# Fitting a helical minibinder to a Roseburia helix-hairpin-helix protein

A surface assembled from strands, loops and helices poses a mixed chemical problem. Its nonpolar patches reward burial, while its charges and exposed backbone groups need new partners for the water they give up. Here a 70-residue minibinder brings two helices to such a surface, on the helix-hairpin-helix DNA-binding motif class 1 domain-containing protein from Roseburia.

Target sequence: MKKHWIKKCCMILTCLYLTGCGREEVPYLDTTQTQEQTVETERTEQKETLKSDQTVQVYVCGEVAAPGVYQLKDGMRICDAVEAAGGLTKAASREYWNLAEKLSDGQMIYFPTEEEARERKASAEAAGATVEESDGRIDINTADATQLVTIPGIGETRAAAILAYREKNGPFAKVEDIMQVSGIKSTLFEKMKDYITIR

Starting binder: SRRRLRRRLREVLEQFKFLREELKKVRAEYEAYKAEGEPPPQIAQMYEFLKKMAEEYRQEAIRLRKELAA

Backbone model:
Amino acid sequence: MKKHWIKKCCMILTCLYLTGCGREEVPYLDTTQTQEQTVETERTEQKETLKSDQTVQVYVCGEVAAPGVYQLKDGMRICDAVEAAGGLTKAASREYWNLAEKLSDGQMIYFPTEEEARERKASAEAAGATVEESDGRIDINTADATQLVTIPGIGETRAAAILAYREKNGPFAKVEDIMQVSGIKSTLFEKMKDYITIR
Amino acid sequence: SRRRLRRRLREVLEQFKFLREELKKVRAEYEAYKAEGEPPPQIAQMYEFLKKMAEEYRQEAIRLRKELAA
Repeated sequence: MKKHWIKKCCMILTCLYLTGCGREEVPYLDTTQTQEQTVETERTEQKETLKSDQTVQVYVCGEVAAPGVYQLKDGMRICDAVEAAGGLTKAASREYWNLAEKLSDGQMIYFPTEEEARERKASAEAAGATVEESDGRIDINTADATQLVTIPGIGETRAAAILAYREKNGPFAKVEDIMQVSGIKSTLFEKMKDYITIR
Repeated sequence: SRRRLRRRLREVLEQFKFLREELKKVRAEYEAYKAEGEPPPQIAQMYEFLKKMAEEYRQEAIRLRKELAA
């Protein structure tokens, strides 16, 4: 039962007792769970390196004392990123993030004010109800710049040109009319036509 | 699976929107410093990080749209 390999419970104790006092090998599971280094992809490319410390970079901003980019150890949590940024300001929402959540490399962690957090939560709940209806095509008559730049071949300049054309001339009558926009010729249209629509 | 792709696309687009908004602010700050001399290293690091992540999320959104169009 529990005494088989006796070290079954040590996995939990190891997580909680990272005091540096006890030996890590006391939980024999540490030896068993030392690694996932056998990535089946390729043994030949597997390197016998000391990978004791992997790091993640996160961007912390909003209501924190020191906004910026922070390099933290893999496995650290949002509360650790807050500490690295000097803590939350008094205006920060303490409930917008799950502070115990693990960090992801490349994560942007924005801390709103309490009022802003309430507004963002309300907007997200209202918007979430419509997600299943998108077929992945962009409606060129209603898309904002953020959506337009996710069309293959469309960057910031062309997205702005599309929006300006729409403002001046009204909605597009058919998808081919997007070629009336400066900088969009037939070659580009062929690349983008499968990703746009008019609704 | 198409439902999962649509949900992931929405999540990616929301993160991309936040990254674009922050990038606009930091770019303006970076350009202001550059007009006067050398931008502070922290501002330059923030700017480069945001550019990289925004482009990664943009490319992921494009990839997801291609999967949905197939």

All structures here are computed rather than measured, as is every judgment that a swap strengthens, weakens or preserves binding. Each step alters the baseline, the best binder so far, and is compared with it.

## 1. R2->E

Binder R2, at the start of helix 1, only grazes target D135. Reversing its charge is predicted to be neutral, and the baseline stands. The glutamate finds no lasting partner, which suggests that the position is too peripheral for its charge to matter much.

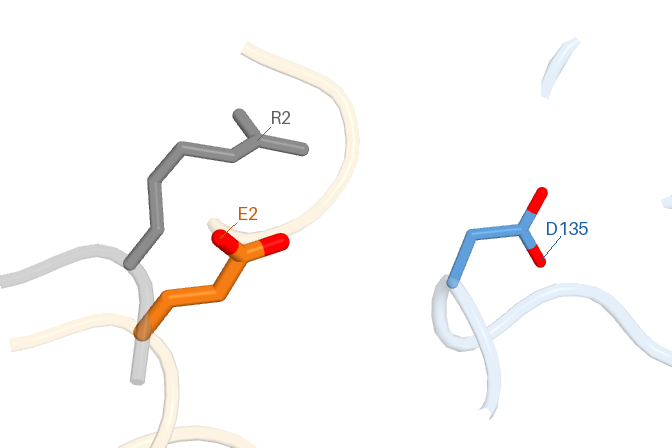
R2->E beside target D135, with the old side chain in gray, the new one in orange and the target in blue. In every panel, a dashed line is a polar contact in that particular model; the discussion ignores those that don't recur across predictions.

## 2. M46->I

In helix 2, binder M46 rests against target Y59 and G68. The swap is predicted to be tolerated, but is not kept. Isoleucine reaches the same partners, although binder E22 loses touch with target C61. A shorter, branched side chain apparently covers this patch about as well.

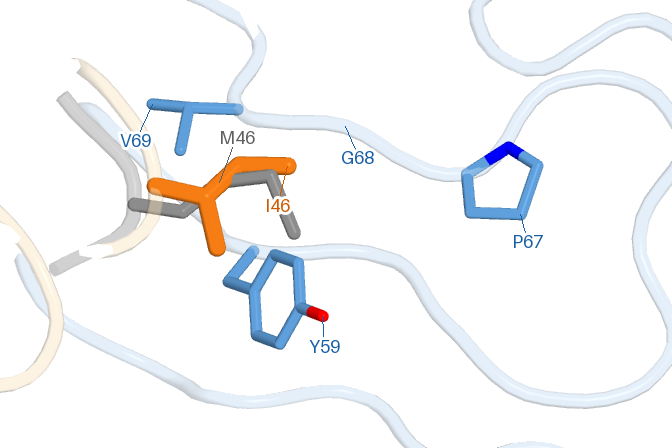
M46->I with target Y59, P67, G68 and V69.

## 3. L19->M + F49->Y

Binder L19 touches target M108, while binder F49 lies across target Q57, V58, Y59, V69 and G106. Together the swaps are predicted to be neutral, leaving the baseline unchanged.

Methionine still meets M108. Tyrosine keeps most of the ring's contacts, losing V58 and adding a hydrogen bond to the Q57 backbone. That bond may only repay the cost of stripping water from the hydroxyl.

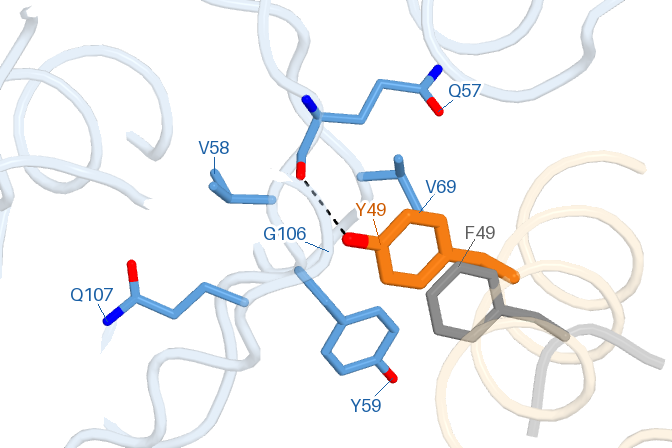
F49->Y among target Q57, V58, Y59, V69 and G106.

## 4. L50->W

Binder L50 sits against target Y59. Tryptophan is predicted to be severely damaging and is discarded. The variant cannot be placed on the target with confidence, so its contacts are unknown. The indole is plausibly too bulky for the space that leucine fills.

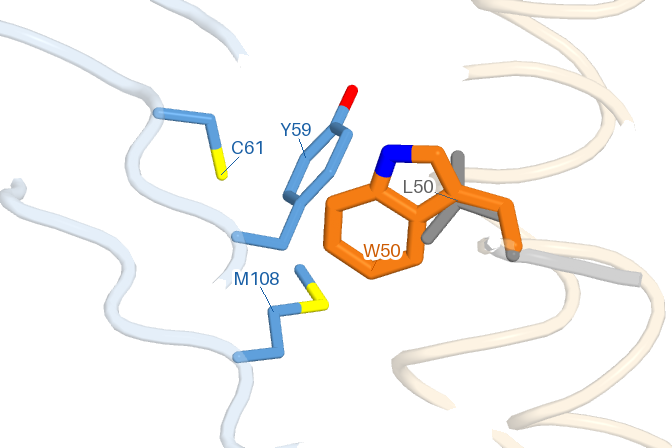
L50->W laid onto the earlier design's pose, near target Y59, C61 and M108.

## 5. F49->R

This step replaces the binder ring that spans the target's Q57 to Y59 strand, V69 and G106. The predicted effect is strongly negative, so F49 stays. No reliable binding arrangement emerges. Since tyrosine is tolerated in step 3, this patch probably needs a flat aromatic face, which a flexible, charged chain replaces poorly.

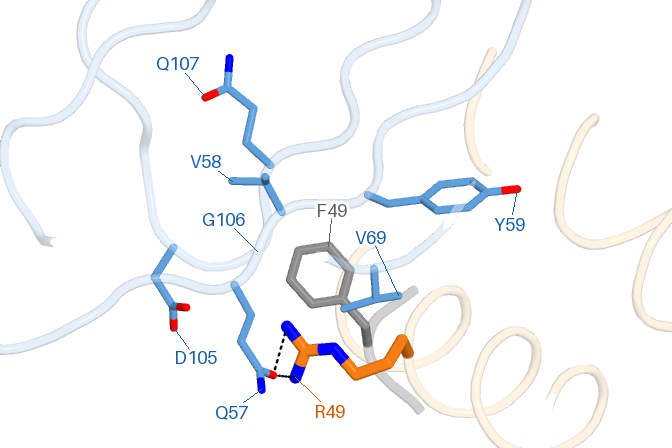
F49->R with target Q57, V58, Y59, V69 and G106.

## 6. R65->A

Binder R65 hydrogen-bonds to target T150 and the backbone of target G136, and leans on target I138. Cutting it back to alanine is predicted to destabilize the complex greatly, and the swap is dropped. The methyl group makes no persistent contact. Arginine's reach and hydrogen-bond donors likely tie the target's loop and neighboring helix to the binder.

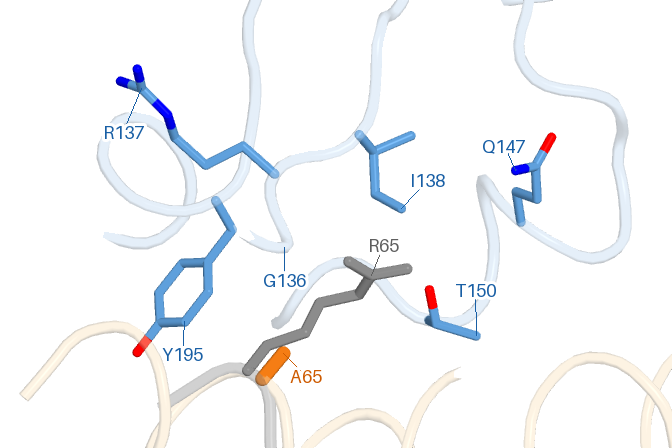
R65->A facing target G136, I138, T150 and Y195.

## 7. M46->R

Binder M46, in contact with target Y59 and G68, now gives way to a charged residue. The change is predicted to be neutral, and the baseline keeps methionine. Arginine preserves both contacts and adds a hydrogen bond to Y59. Taken with the isoleucine result, this suggests that a stretch of aliphatic carbon is enough here.

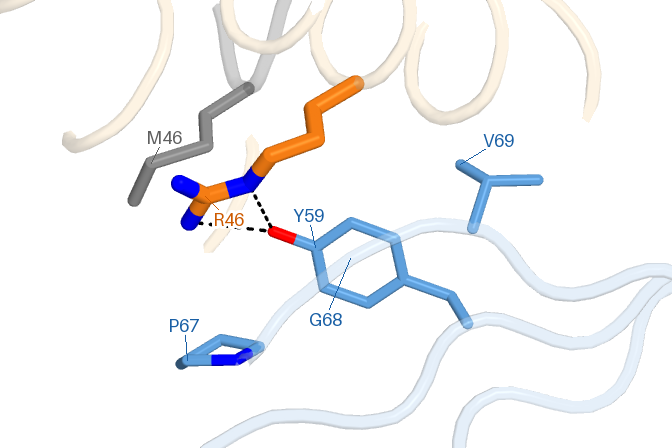
M46->R next to target Y59, P67, G68 and V69.

## 8. E14->I + F16->L

In helix 1, binder E14 has no regular partner, while binder F16 covers target T146, V149 and T150. The pair is predicted to boost binding and enters the baseline.

I14 now meets target A124, and the smaller L16 retains only T146. Binder L9 also gains contact with target V131. Replacing a carboxylate with a hydrocarbon beside alanine may help, as may reduced bulk at position 16, but this step cannot separate the two.

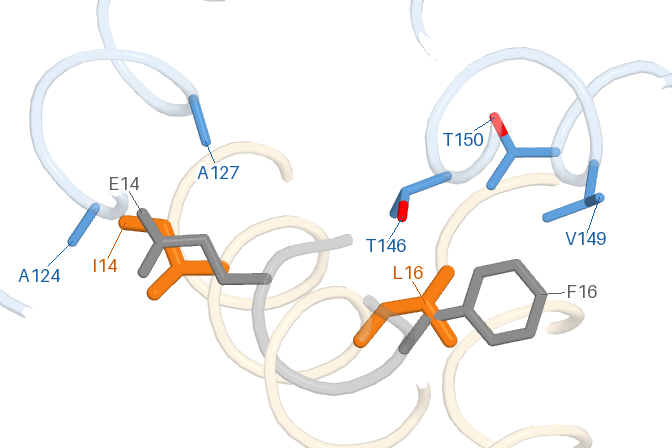
E14->I + F16->L with target A124, A127, T146, V149 and T150.

## 9. I14->K + R65->G

Binder I14 touches target A124, and binder R65 links target G136, I138 and T150. These swaps are predicted to diminish binding sharply, and neither is kept. The variant's placement is too uncertain to assign contacts. Step 6 suggests that losing arginine could suffice, and glycine tends to weaken helices, but the lysine may contribute as well.

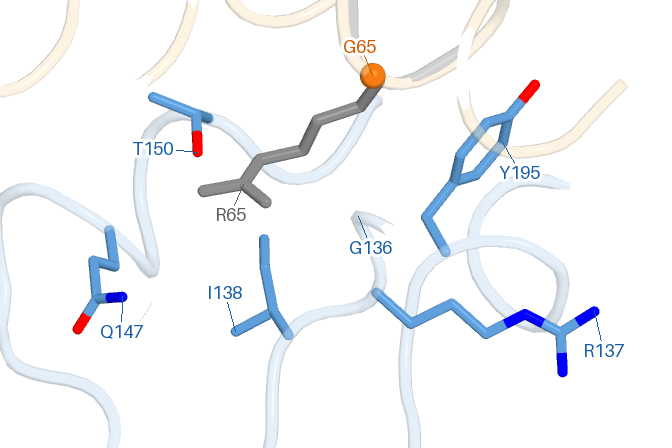
R65->G laid onto the earlier design's pose, near target G136, I138, T150 and Y195.

## 10. F18->W + E36->W

Binder F18 lies against target R120, whereas binder E36 has no consistent contact with the target. The two tryptophans are predicted to be tolerated, without displacing the baseline. W18 stays on R120, W36 finds no partner, and binder K17 picks up target T146. The added aromatic area seems to bury little more of the target.

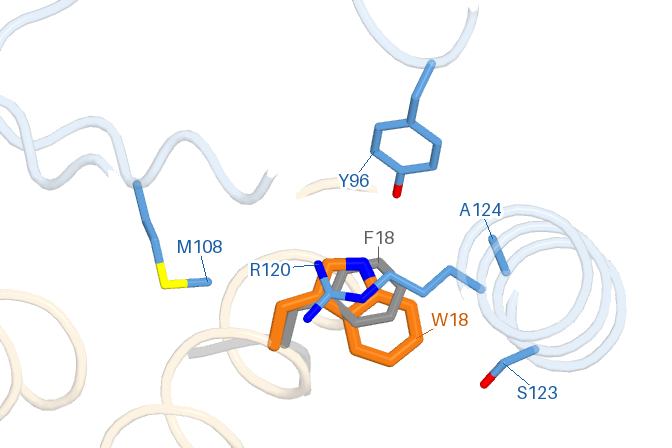
F18->W near target Y96, M108, R120, S123 and A124.

## 11. A69->L

Near the end of helix 2, binder A69 just brushes target Y195. Leucine is predicted to be beneficial and is carried forward.

It reaches target G136, R137 and Y195. One turn away, binder R65 gains contact with G136 and Y195 and a hydrogen bond to the backbone of target T150, while binder L9 loses target V131. The larger side chain probably fills space that alanine leaves open, and may also help seat the arginine.

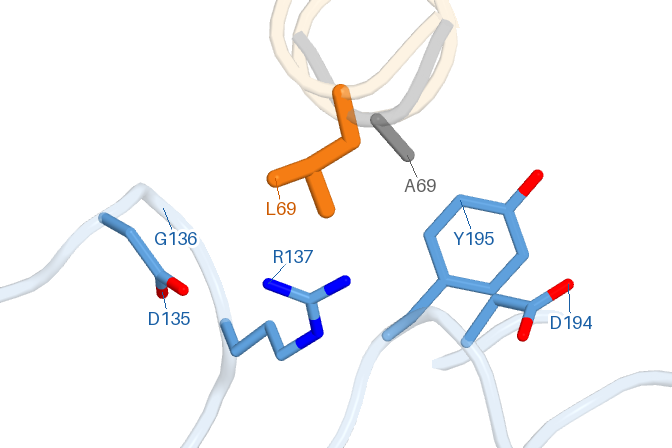
A69->L beside target G136, R137 and Y195.

## 12. I14->T + F18->M

In the current baseline, binder I14 contacts target A124 and A127, and binder F18 contacts target R120. The predicted effect is neutral, so neither swap is adopted. Threonine has no stable partner, methionine turns to target M108 and Y110, and binder R65 loses its packing against target G136. Gains and losses may cancel, or both positions may simply be permissive.

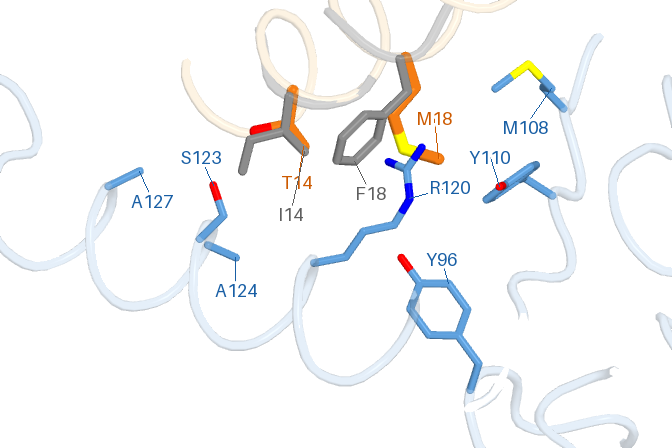
I14->T + F18->M with target M108, Y110, R120, A124 and A127.

## 13. L16->H

Binder L16 rests on target T146. Histidine is predicted to be tolerated, though the baseline retains leucine. The T146 contact survives amid changes elsewhere. Binder L13 and I62 gain target T150 and P152 respectively, and binder R27 forms a salt bridge with target E156. Binder R20 loses its hydrogen bond to T146 and its contact with target V149, and binder R65 no longer packs against target G136. These exchanges appear to balance.

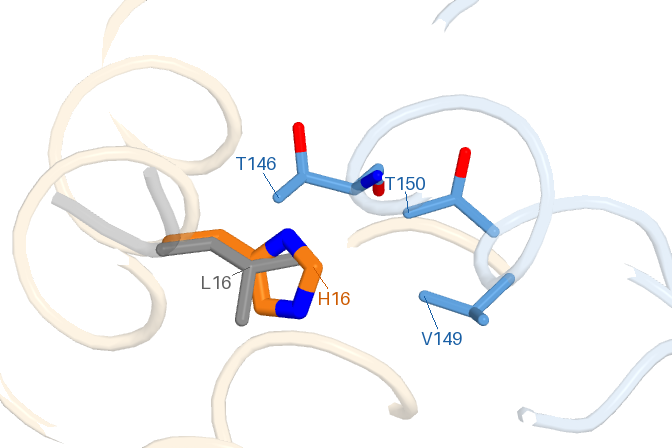
L16->H facing target T146, V149 and T150.

## 14. R58->L

Binder R58 hydrogen-bonds to the backbone of target V149 and I154 and also lies against V149. The swap is predicted to be highly deleterious and is rejected.

Leucine appears beside different target residues, I138 and Y195, suggesting that the binder has moved. Binder A61 loses contact with target T150, binder R65 loses its bond to the T150 backbone, and binder K66 leaves Y195. Arginine's bonds to backbone carbonyls, which leucine cannot make, likely hold helix 2 in register.

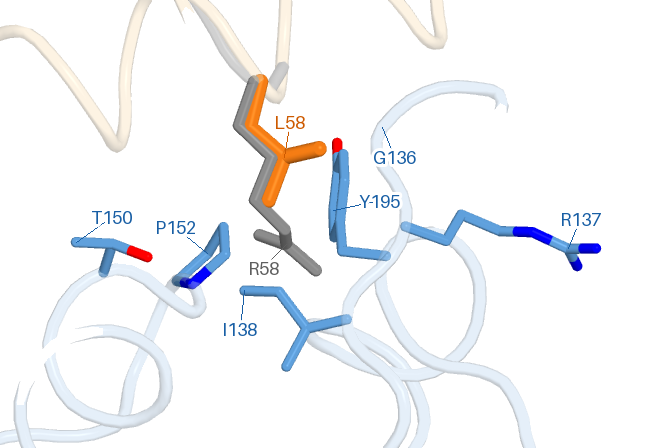
R58->L with the old binder laid onto the new pose, near target I138, T150, P152 and Y195.

## 15. L16->Y + L69->A

Binder L16 touches target T146, while binder L69 nestles against target G136, R137 and Y195. The combination is predicted to destabilize the complex severely, so both leucines remain.

Y16 spreads over target T146, V149 and T150, whereas A69 keeps only Y195. Binder L13 and I62 gain contacts, but the losses include binder R6's hydrogen bond to the target S134 backbone and binder K17's salt bridge to target D144. Reversing step 11 probably explains part of the decline. Tyrosine's bulk may add to it, though its share is not isolated.

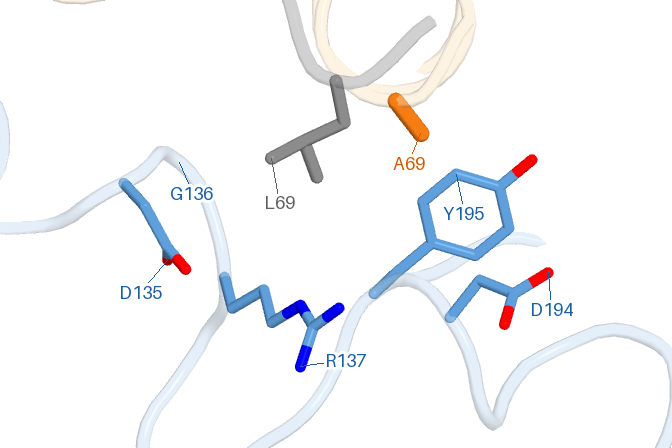
L69->A beside target G136, R137 and Y195.

## 16. L50->F

Binder L50, against target Y59, is exchanged for phenylalanine. The predicted effect is negative, and the baseline holds. The binder shifts, the new ring meets target M108, and binder E22 loses its hydrogen bond to Y59 and its packing with Y59 and target C61. As with tryptophan, an aromatic ring seems too large to fit without disturbing its neighbors.

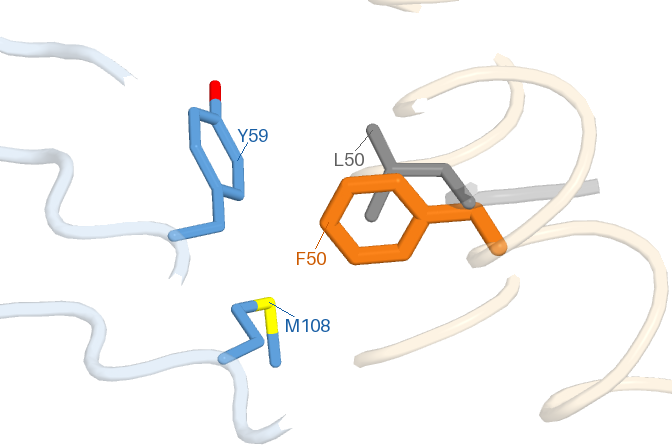
L50->F with target Y59 and M108.

## What this target wants from a binder

The best design is the baseline from step 11, carrying E14->I + F16->L + A69->L. Together these swaps are predicted to be strongly advantageous over the start, and the interface is modelled with confidence.

Final binder: SRRRLRRRLREVLIQLKFLREELKKVRAEYEAYKAEGEPPPQIAQMYEFLKKMAEEYRQEAIRLRKELLA

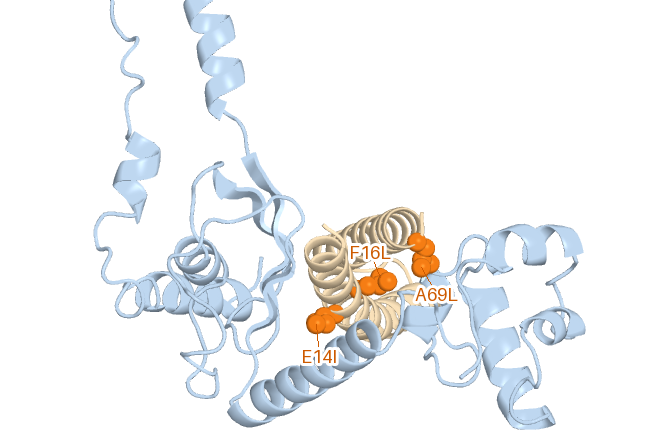
The final complex, with the target in pale blue, the binder in pale orange and side chains that differ from the start as orange spheres.

The predictions favor a binder anchored through helix 2. On the strands around target Y59, they call for an aromatic ring at binder position 49 and a leucine-sized aliphatic chain at 50. Farther along, they favor arginines at 58 and 65 to bond with the target's backbone, and leucine over alanine at 69, beside target Y195.

Other binder positions appear more forgiving. Position 46 accepts methionine, isoleucine or arginine. Isoleucine at 14 and leucine at 16 are favored as a pair, though some polar replacements are tolerated, and the steps involving 2, 18, 19 and 36 change little. The predictions argue against arginine at 49, aromatic bulk at 50 and removal of either anchoring arginine. They also show that an added hydrogen bond or a larger ring need not improve modelled binding.